Minibinder variants against a Pirellulaceae BON domain-containing protein

The target is a BON domain-containing protein from Pirellulaceae, possibly a single domain of it. Its binding site is a largely aromatic and hydrophobic surface formed by helices and neighbouring loops. The binder is a helical minibinder of 70 residues.

Target sequence: MVTNPKLIPSPKRVHKENVLRAVRRRIDDCRYGFMFRKVSAEFEQGNLILRGCVPSFYLKQNLQELLREIPYVEQVVNDVDVINSCGLSSVRTRKSCC

Starting binder sequence: MAEAIRKLAHEFIKEEGEKFSIEEIIQMFVDMYGYEGAFAKGRPLTPEEMRELRRMIRQIVEEVIAELNN

Modelled complex:
Amino acid sequence: MVTNPKLIPSPKRVHKENVLRAVRRRIDDCRYGFMFRKVSAEFEQGNLILRGCVPSFYLKQNLQELLREIPYVEQVVNDVDVINSCGLSSVRTRKSCC
Amino acid sequence: MAEAIRKLAHEFIKEEGEKFSIEEIIQMFVDMYGYEGAFAKGRPLTPEEMRELRRMIRQIVEEVIAELNN
């Protein structure tokens, strides 16, 4: 008997959760993982949708190749923007006093 | 160009530098910016252009490592 009677996940929810977990794992294990920190992923009906930004076109393409073989992914929709300053925005500007 | 590469290299090496050898870091940045250069030119970079890029990236990476290491 299930010890948590709240809800048994549907097959679609289990696929989505497994896909998104695999996305995070592959990014974390990738040598460029730090460069993908501003990328988000969604999964809908076999479509892995990538959004956010990366600092180079190479990284945009590398990300697509990294993720296309994940089970249940039928298509990668690569909507990631290439922005030179992506990932460089953590430096705070200091103001001079008087 | 060189300033953008240096800024990204500084952030990357600060956070991830211990996970990779200097040669791996150089190759990662050469792969990224070789692709960018080819895209900007509308053609692959020549071997000579790739060697110049690698030389520039090596210099940047070495300078960043020196700055981070005392």
């Amino acid at each position: 008997m299930v010890t948590n009677p709240k809800l048994i996940p549907s097959p679609k929810r289990v696929h989505k959760e497994n896909v998104l977990r695999a996305v995070r794992r592959r990014i974390d294990d990738c040598r460029y993982g730090f460069m993908f920190r501003k990328v988000s992923a969604e999964f809908e009906q076999g479509n892995l949708i990538l959004r956010g930004c990366v600092p180079s076109f190479y990284l945009k393409q590398n990300l697509q190749e990294l993720l296309r073989e994940i089970p249940y992914v039928e298509q990668v929709v690569n909507d990631v923007d290439v922005i030179n300053s992506c990932g460089l925005s953590s430096v705070r500007t200091r103001k001079s006093c008087c | 160009m060189a300033e953008a590469i240096r800024k990204l290299a500084h952030e990357f090496i600060k956070e991830e530098g211990e996970k990779f050898s200097i040669e791996e870091i150089i190759q990662m940045f050469v792969d990224m910016y070789g692709y960018e250069g080819a895209f900007a030119k509308g053609r692959p970079l020549t071997p000579e252009e790739m060697r110049e890029l690698r030389r520039m990236i090596r210099q940047i990476v070495e300078e960043v490592i020196a700055e981070l290491n005392n």

The target's helices contribute F34, M35, F57, Y58 and L59 to the site, and its loops add residues including R31, Y32, P55 and S56. At the start, binder helix 1 lies mainly against target F34 and M35, while helix 2 reaches from target R31 and Y32 across to F57 and Y58.

All structures here are modelled, and every stated effect on binding comes from a calculation on the interface rather than from an experiment. Each mutant makes one change to the template, meaning the best design so far, and is compared with it.

Mutant 1. With M1→S, predicted binding is stronger. Position 1 is the binder's N-terminus, ahead of helix 1, and neither methionine nor the smaller, polar serine keeps a lasting contact with the target. The contacts therefore do not explain the gain. S1 becomes part of the template.

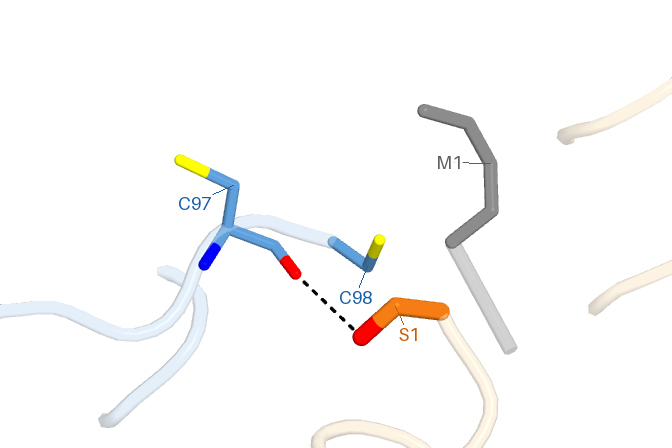
M1→S with target C97 and C98, showing the old side chain in gray, the new one in orange and target residues in blue. These views use one predicted model apiece and draw its polar contacts as dashes; the text follows the consensus of the predictions, so the two can differ.

Mutant 2. E16→Y, in helix 1, sends computed binding sharply down. The glutamate rests against target F34, whereas the tyrosine cannot be placed reliably in the model. An aromatic ring can in principle pair with a phenylalanine, but with its placement uncertain, no particular clash or lost contact can be blamed. The template keeps E16.

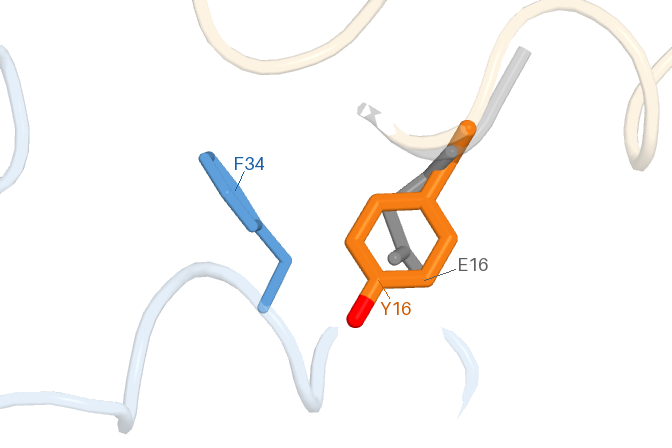
E16→Y shown with target F34.

Mutant 3. S1→W underperforms in silico by a wide margin. Like the serine it replaces, the tryptophan has no persistent partner on the target, so the contacts again offer no explanation. The order of serine, methionine and tryptophan may reflect a preference for a small, polar residue at the binder's N-terminus. S1 stays.

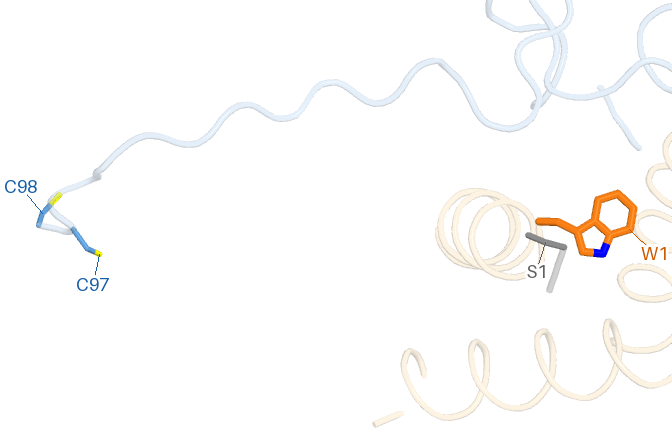
S1→W shown with target C97 and C98.

Mutant 4. D31→K, in helix 2, leaves predicted binding about the same. The aspartate only grazes target Y32 and Y58, while the longer lysine lies against Y58. Elsewhere, binder L8 gains contact with target L88, and binder E11 forms a hydrogen bond to that residue's backbone. The reversed charge and added contacts bring no net benefit, and the template keeps D31.

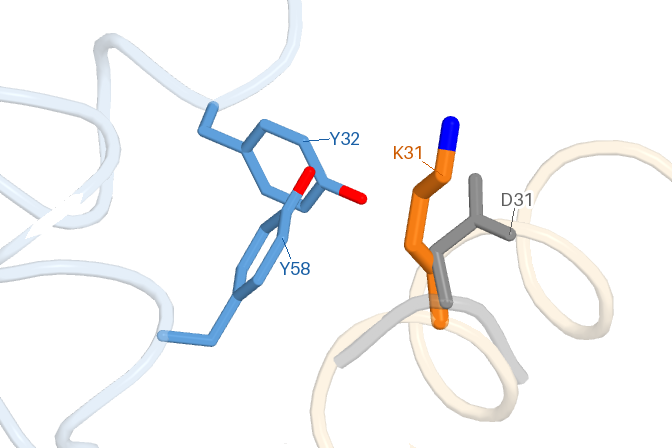
D31→K with target Y32 and Y58.

Mutant 5. After K7→A, in helix 1, computed binding goes up. The lysine has no settled contact with the target, but the alanine sits against L88 in the target's C-terminal loop. A methyl group plausibly suits this leucine better than a long, charged side chain does, and alanine also favors helix formation. A7 is carried forward with S1.

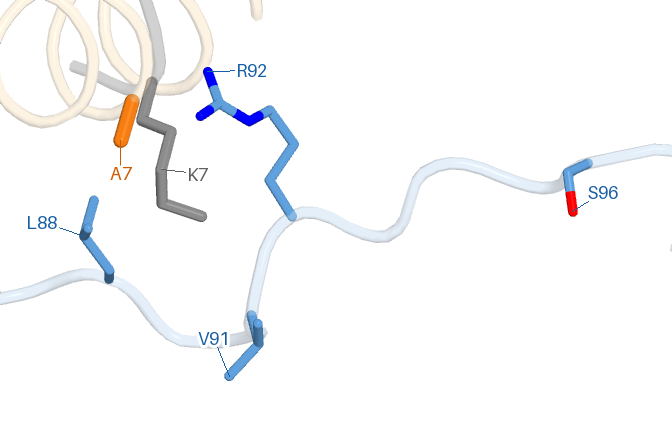
K7→A with target L88, V91, R92 and S96.

Mutant 6. E36→D, in helix 2, outperforms the template in silico. Both acids touch target S56 and F57 and form hydrogen bonds to the backbone of target F57 and Y58. Since the partners are unchanged, the gain may be geometric: aspartate is shorter by one methylene and could present its carboxylate to the backbone NH groups with less strain or less loss of flexibility. D36 joins the template.

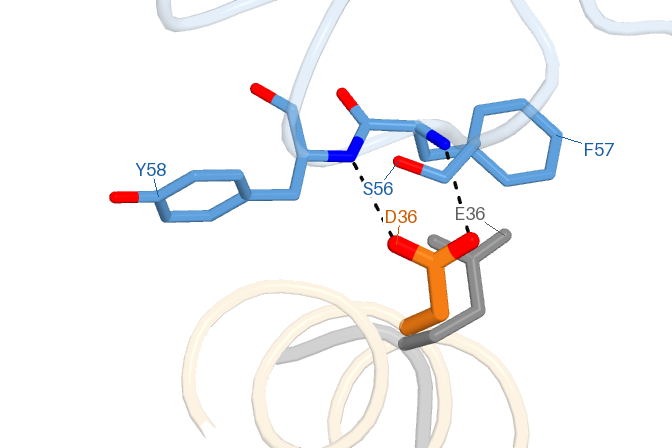
E36→D with target S56, F57 and Y58.

Mutant 7. L8→Y, in helix 1, gives weaker predicted binding. The leucine contacts target M35 and P55. The tyrosine keeps P55, reaches target C86 and L88, and makes a hydrogen bond to the C86 backbone, but no longer meets M35. This suggests that the new loop contacts do not repay the loss of hydrophobic packing against the methionine. L8 is retained.

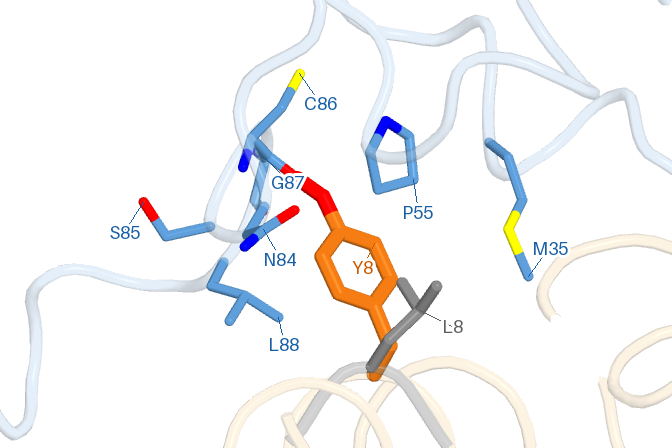
L8→Y with target M35, P55 and the stretch from N84 to L88.

Mutant 8. With L8→I, computed binding holds level. Isoleucine preserves the leucine's contacts with target M35 and P55 and adds one with target L88. Set beside the tyrosine, this points to a preference for a medium-sized aliphatic side chain that stays on M35, with little to gain from reaching L88. The template keeps leucine.

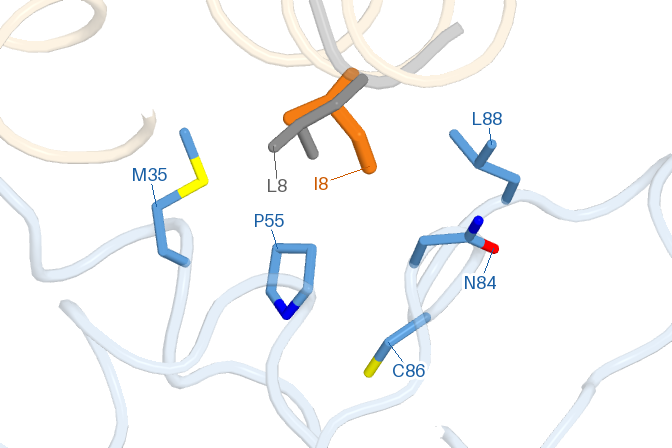
L8→I with target M35, P55, N84, C86 and L88.

Mutant 9. M28→H, in helix 2, underperforms in silico. The methionine lies along target R31 and Y32, and its backbone makes a hydrogen bond to Y32. Histidine retains only the packing against Y32, and binder M32, one turn along the helix, loses its own contact with that tyrosine. A rigid, polar ring probably cannot fill the space as the flexible methionine does. M28 stays.

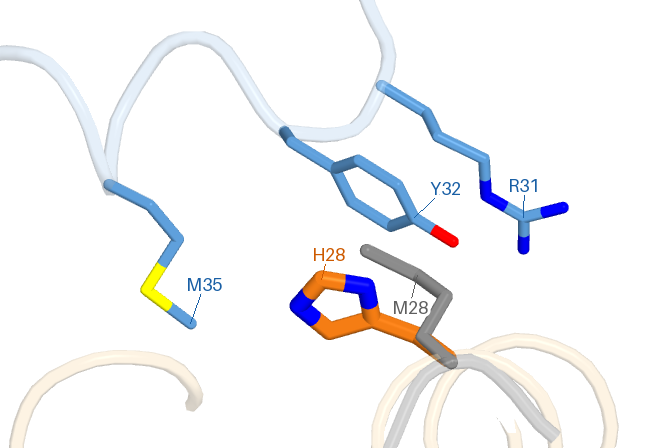
M28→H with target R31, Y32 and M35.

Mutant 10. E15→W, in helix 1, makes no appreciable difference to predicted binding. Glutamate and tryptophan both lean on target F34, and the large indole finds no additional partner. The position appears to tolerate very different side chains without rewarding extra hydrophobic surface. The change is not adopted.

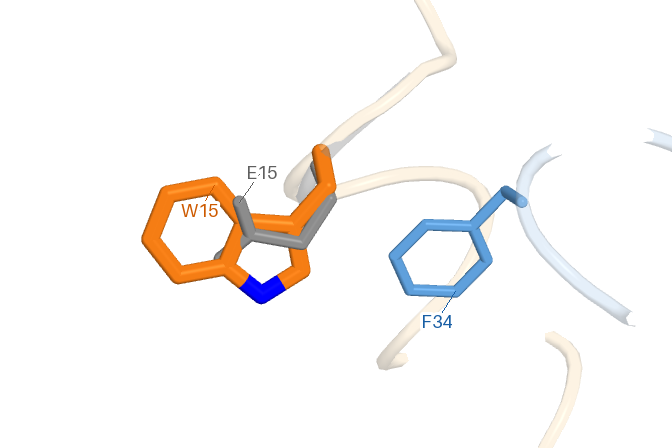
E15→W shown with target F34.

Mutant 11. For F39→L, in helix 2, computed binding is essentially unchanged. In the current template the phenylalanine meets target F57, and leucine does the same. An aliphatic side chain seems to serve this contact as well as an aromatic ring. F39 remains in the template.

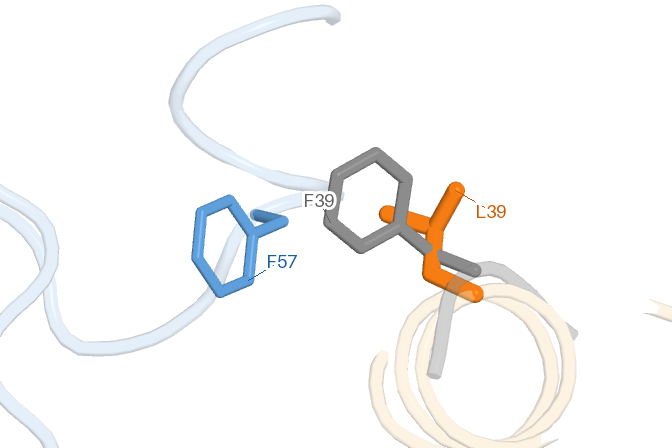
F39→L shown with target F57.

Mutant 12. E16→Y, now on a template carrying A7 and D36, makes predicted binding weaker. This time the tyrosine has a defined position against target F34, the same partner the glutamate has, so the contacts do not account for the loss. Tyrosine is disfavored here in both backgrounds, perhaps because of its bulk. E16 is kept.

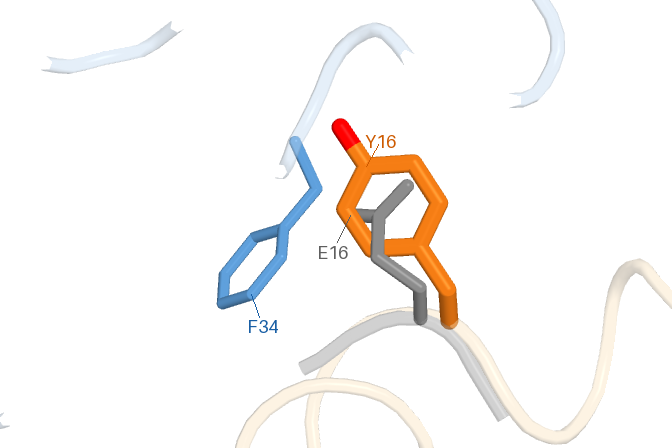
E16→Y shown with target F34.

Mutant 13. E49→Q performs on a par with the template in silico. The residue lies in binder helix 3, and neither the acid nor the amide makes a sustained contact with the target. A neutral result is consistent with removing a charge away from the interface. The template is unaltered.

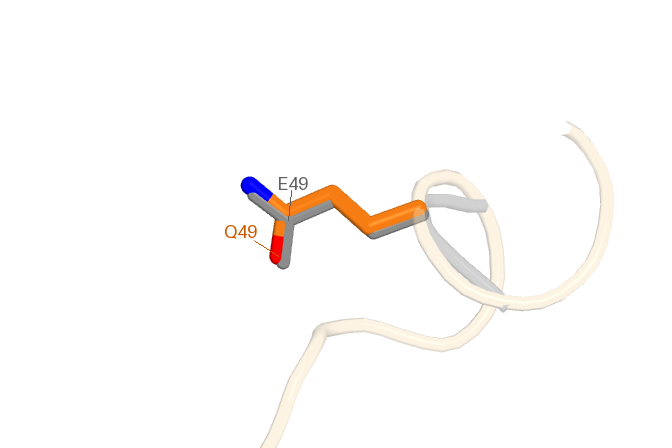
E49→Q, with no target residue near enough to be drawn.

Mutant 14. D31→L, in helix 2, leaves computed binding about where it is. In this template the aspartate already rests on target Y58, and leucine does so too. Binder M32 gains a contact with target S56, and binder D36 gains a hydrogen bond to the same serine. As with lysine at this position, extra contacts do not amount to an improvement. D31 stays.

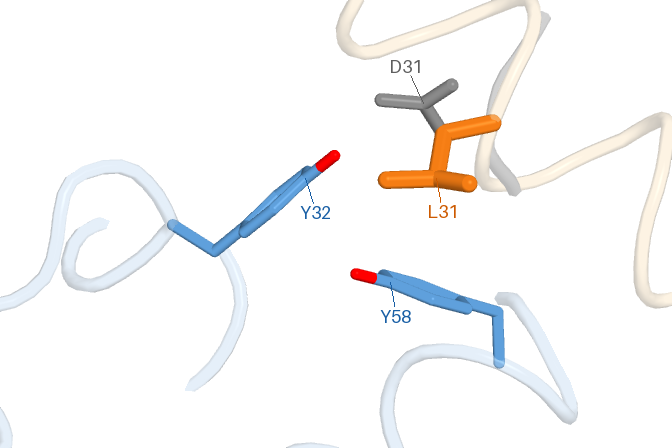
D31→L with target Y32 and Y58.

Mutant 15. With E11→T, in helix 1, predicted binding is much the same. The glutamate, which forms a salt bridge with target R37 in the starting design, now touches target L88 and makes a hydrogen bond to target S89. Threonine keeps L88 and trades the hydrogen bond for contact with target F34, apparently an even exchange. The template keeps E11.

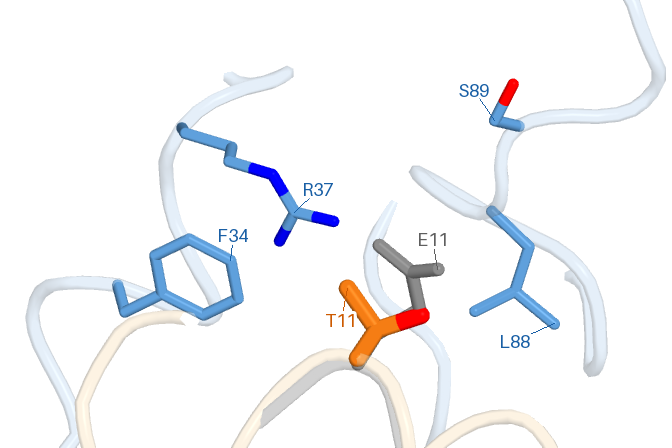
E11→T with target F34, R37, L88 and S89.

Mutant 16. E11→W brings computed binding down. The tryptophan spreads over target F34, R37, G87 and L88 but lacks the glutamate's hydrogen bond to target S89. The hydrogen bond between the binder's M28 backbone and target Y32 also disappears. Because threonine gives up the S89 bond without penalty, the likelier cause is that the bulky indole disturbs the fit elsewhere. The change is dropped.

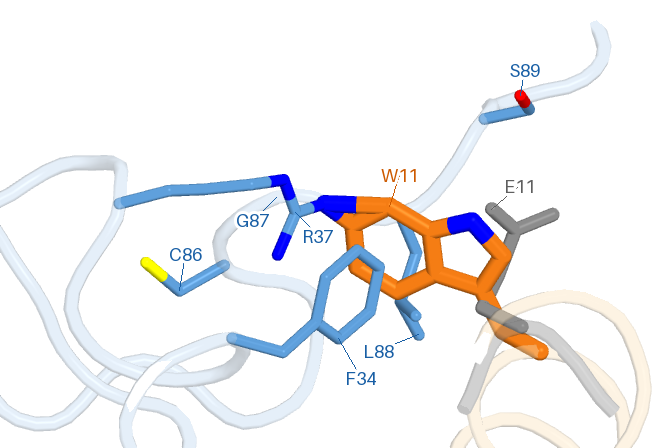
E11→W with target F34, R37 and the stretch from C86 to S89.

Mutant 17. E16→A, in helix 1, roughly matches the template in silico. Alanine still touches target F34, as the glutamate does, so the carboxylate appears dispensable. The results with tyrosine are therefore more readily explained by its size or shape than by the loss of charge. E16 remains.

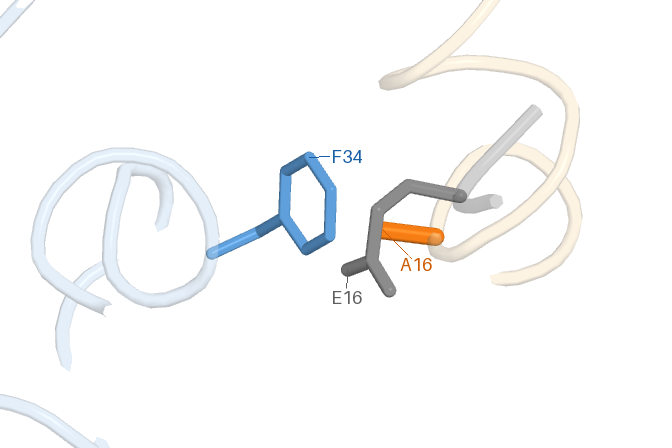
E16→A shown with target F34.

Mutant 18. F39→Y, in helix 2, has no clear effect on predicted binding. The tyrosine meets target F57 just as the phenylalanine does, and its hydroxyl adds no hydrogen bond to the target. Together with the leucine result, this suggests that several sizeable, mostly nonpolar side chains can serve here. F39 is retained.

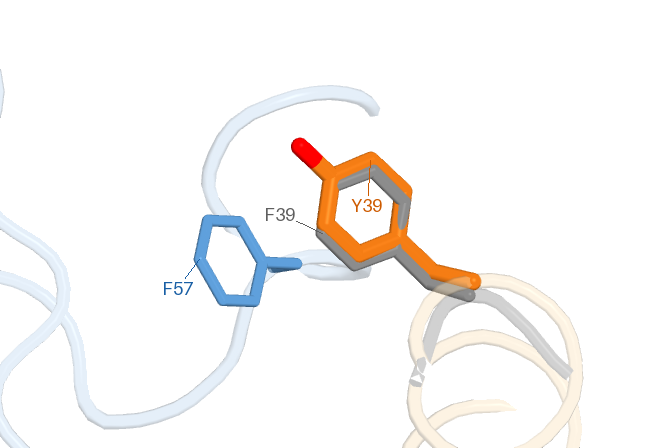
F39→Y shown with target F57.

Mutant 19. With D36→T, in helix 2, predicted binding is far weaker. The aspartate sits against target S56 and F57 and forms hydrogen bonds to the backbone of F57 and Y58. Threonine merely brushes these residues and makes neither bond, and binder D31 loses its contact with target Y58. A hydroxyl on a short, branched side chain probably lacks the reach and charge to replace the carboxylate. D36 stays.

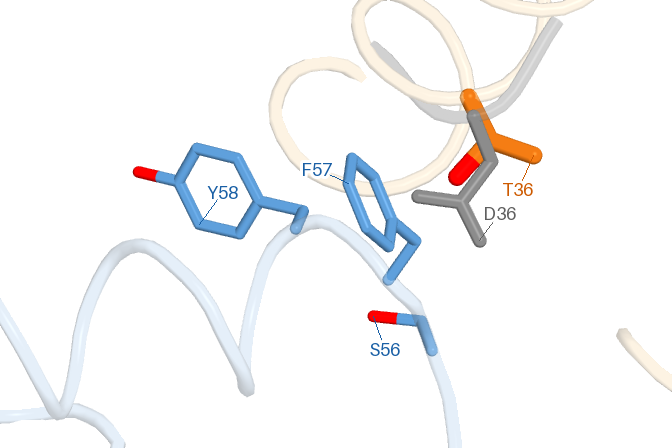
D36→T with target S56, F57 and Y58.

The best design overall is mutant 6, which combines M1→S, K7→A and E36→D. Its predicted binding is far stronger than that of the starting design, and its interface is modelled with confidence.

Final binder sequence: SAEAIRALAHEFIKEEGEKFSIEEIIQMFVDMYGYDGAFAKGRPLTPEEMRELRRMIRQIVEEVIAELNN

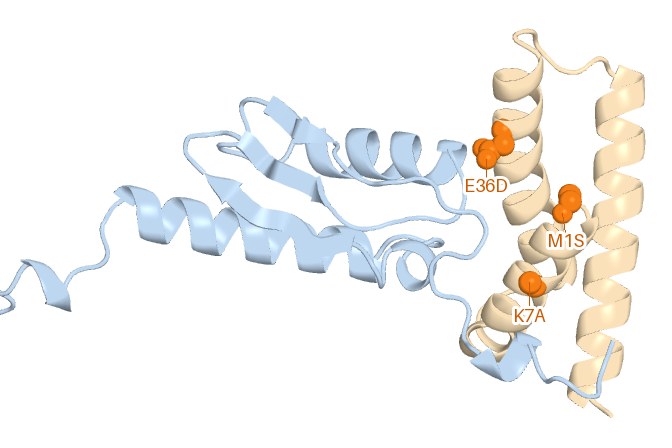
The whole final complex, with the target in pale blue, the binder in pale orange and the side chains that differ from the start as orange spheres.

Against this target, the predictions favor a binder that pairs broad hydrophobic contact with a well-placed carboxylate. That carboxylate belongs at binder position 36, facing the backbone of target F57 and Y58, and aspartate supplies it better than glutamate. Also on helix 2, methionine is preferred to histidine at position 28, against target R31 and Y32, while position 39 covers target F57 about equally well with phenylalanine, leucine or tyrosine. Binder F12, F20, F29, M32 and Y35 provide much of the remaining modelled contact, with M32 spanning target Y32, M35, Y58 and L59. None of these binder positions is varied, so their preferences are untested.

On helix 1, the predictions favor alanine over lysine at position 7, beside target L88, and leucine or isoleucine at position 8, against target M35 and P55. Binder position 11 accepts glutamate or threonine, and position 16 glutamate or alanine. Positions 15, 31 and 49 are indifferent to the changes tried. Serine is the best of the residues tried at the binder's N-terminus, for reasons the contacts do not reveal.

The predictions argue against threonine at binder position 36, histidine at 28, tyrosine at 8 or 16, and tryptophan at 1 or 11. A larger side chain can touch more of the target and still lower computed binding, so added contacts are a poor guide on their own. The favored designs preserve the hydrogen bonds to the target's F57 and Y58 backbone and the close fit around its Y32 and M35.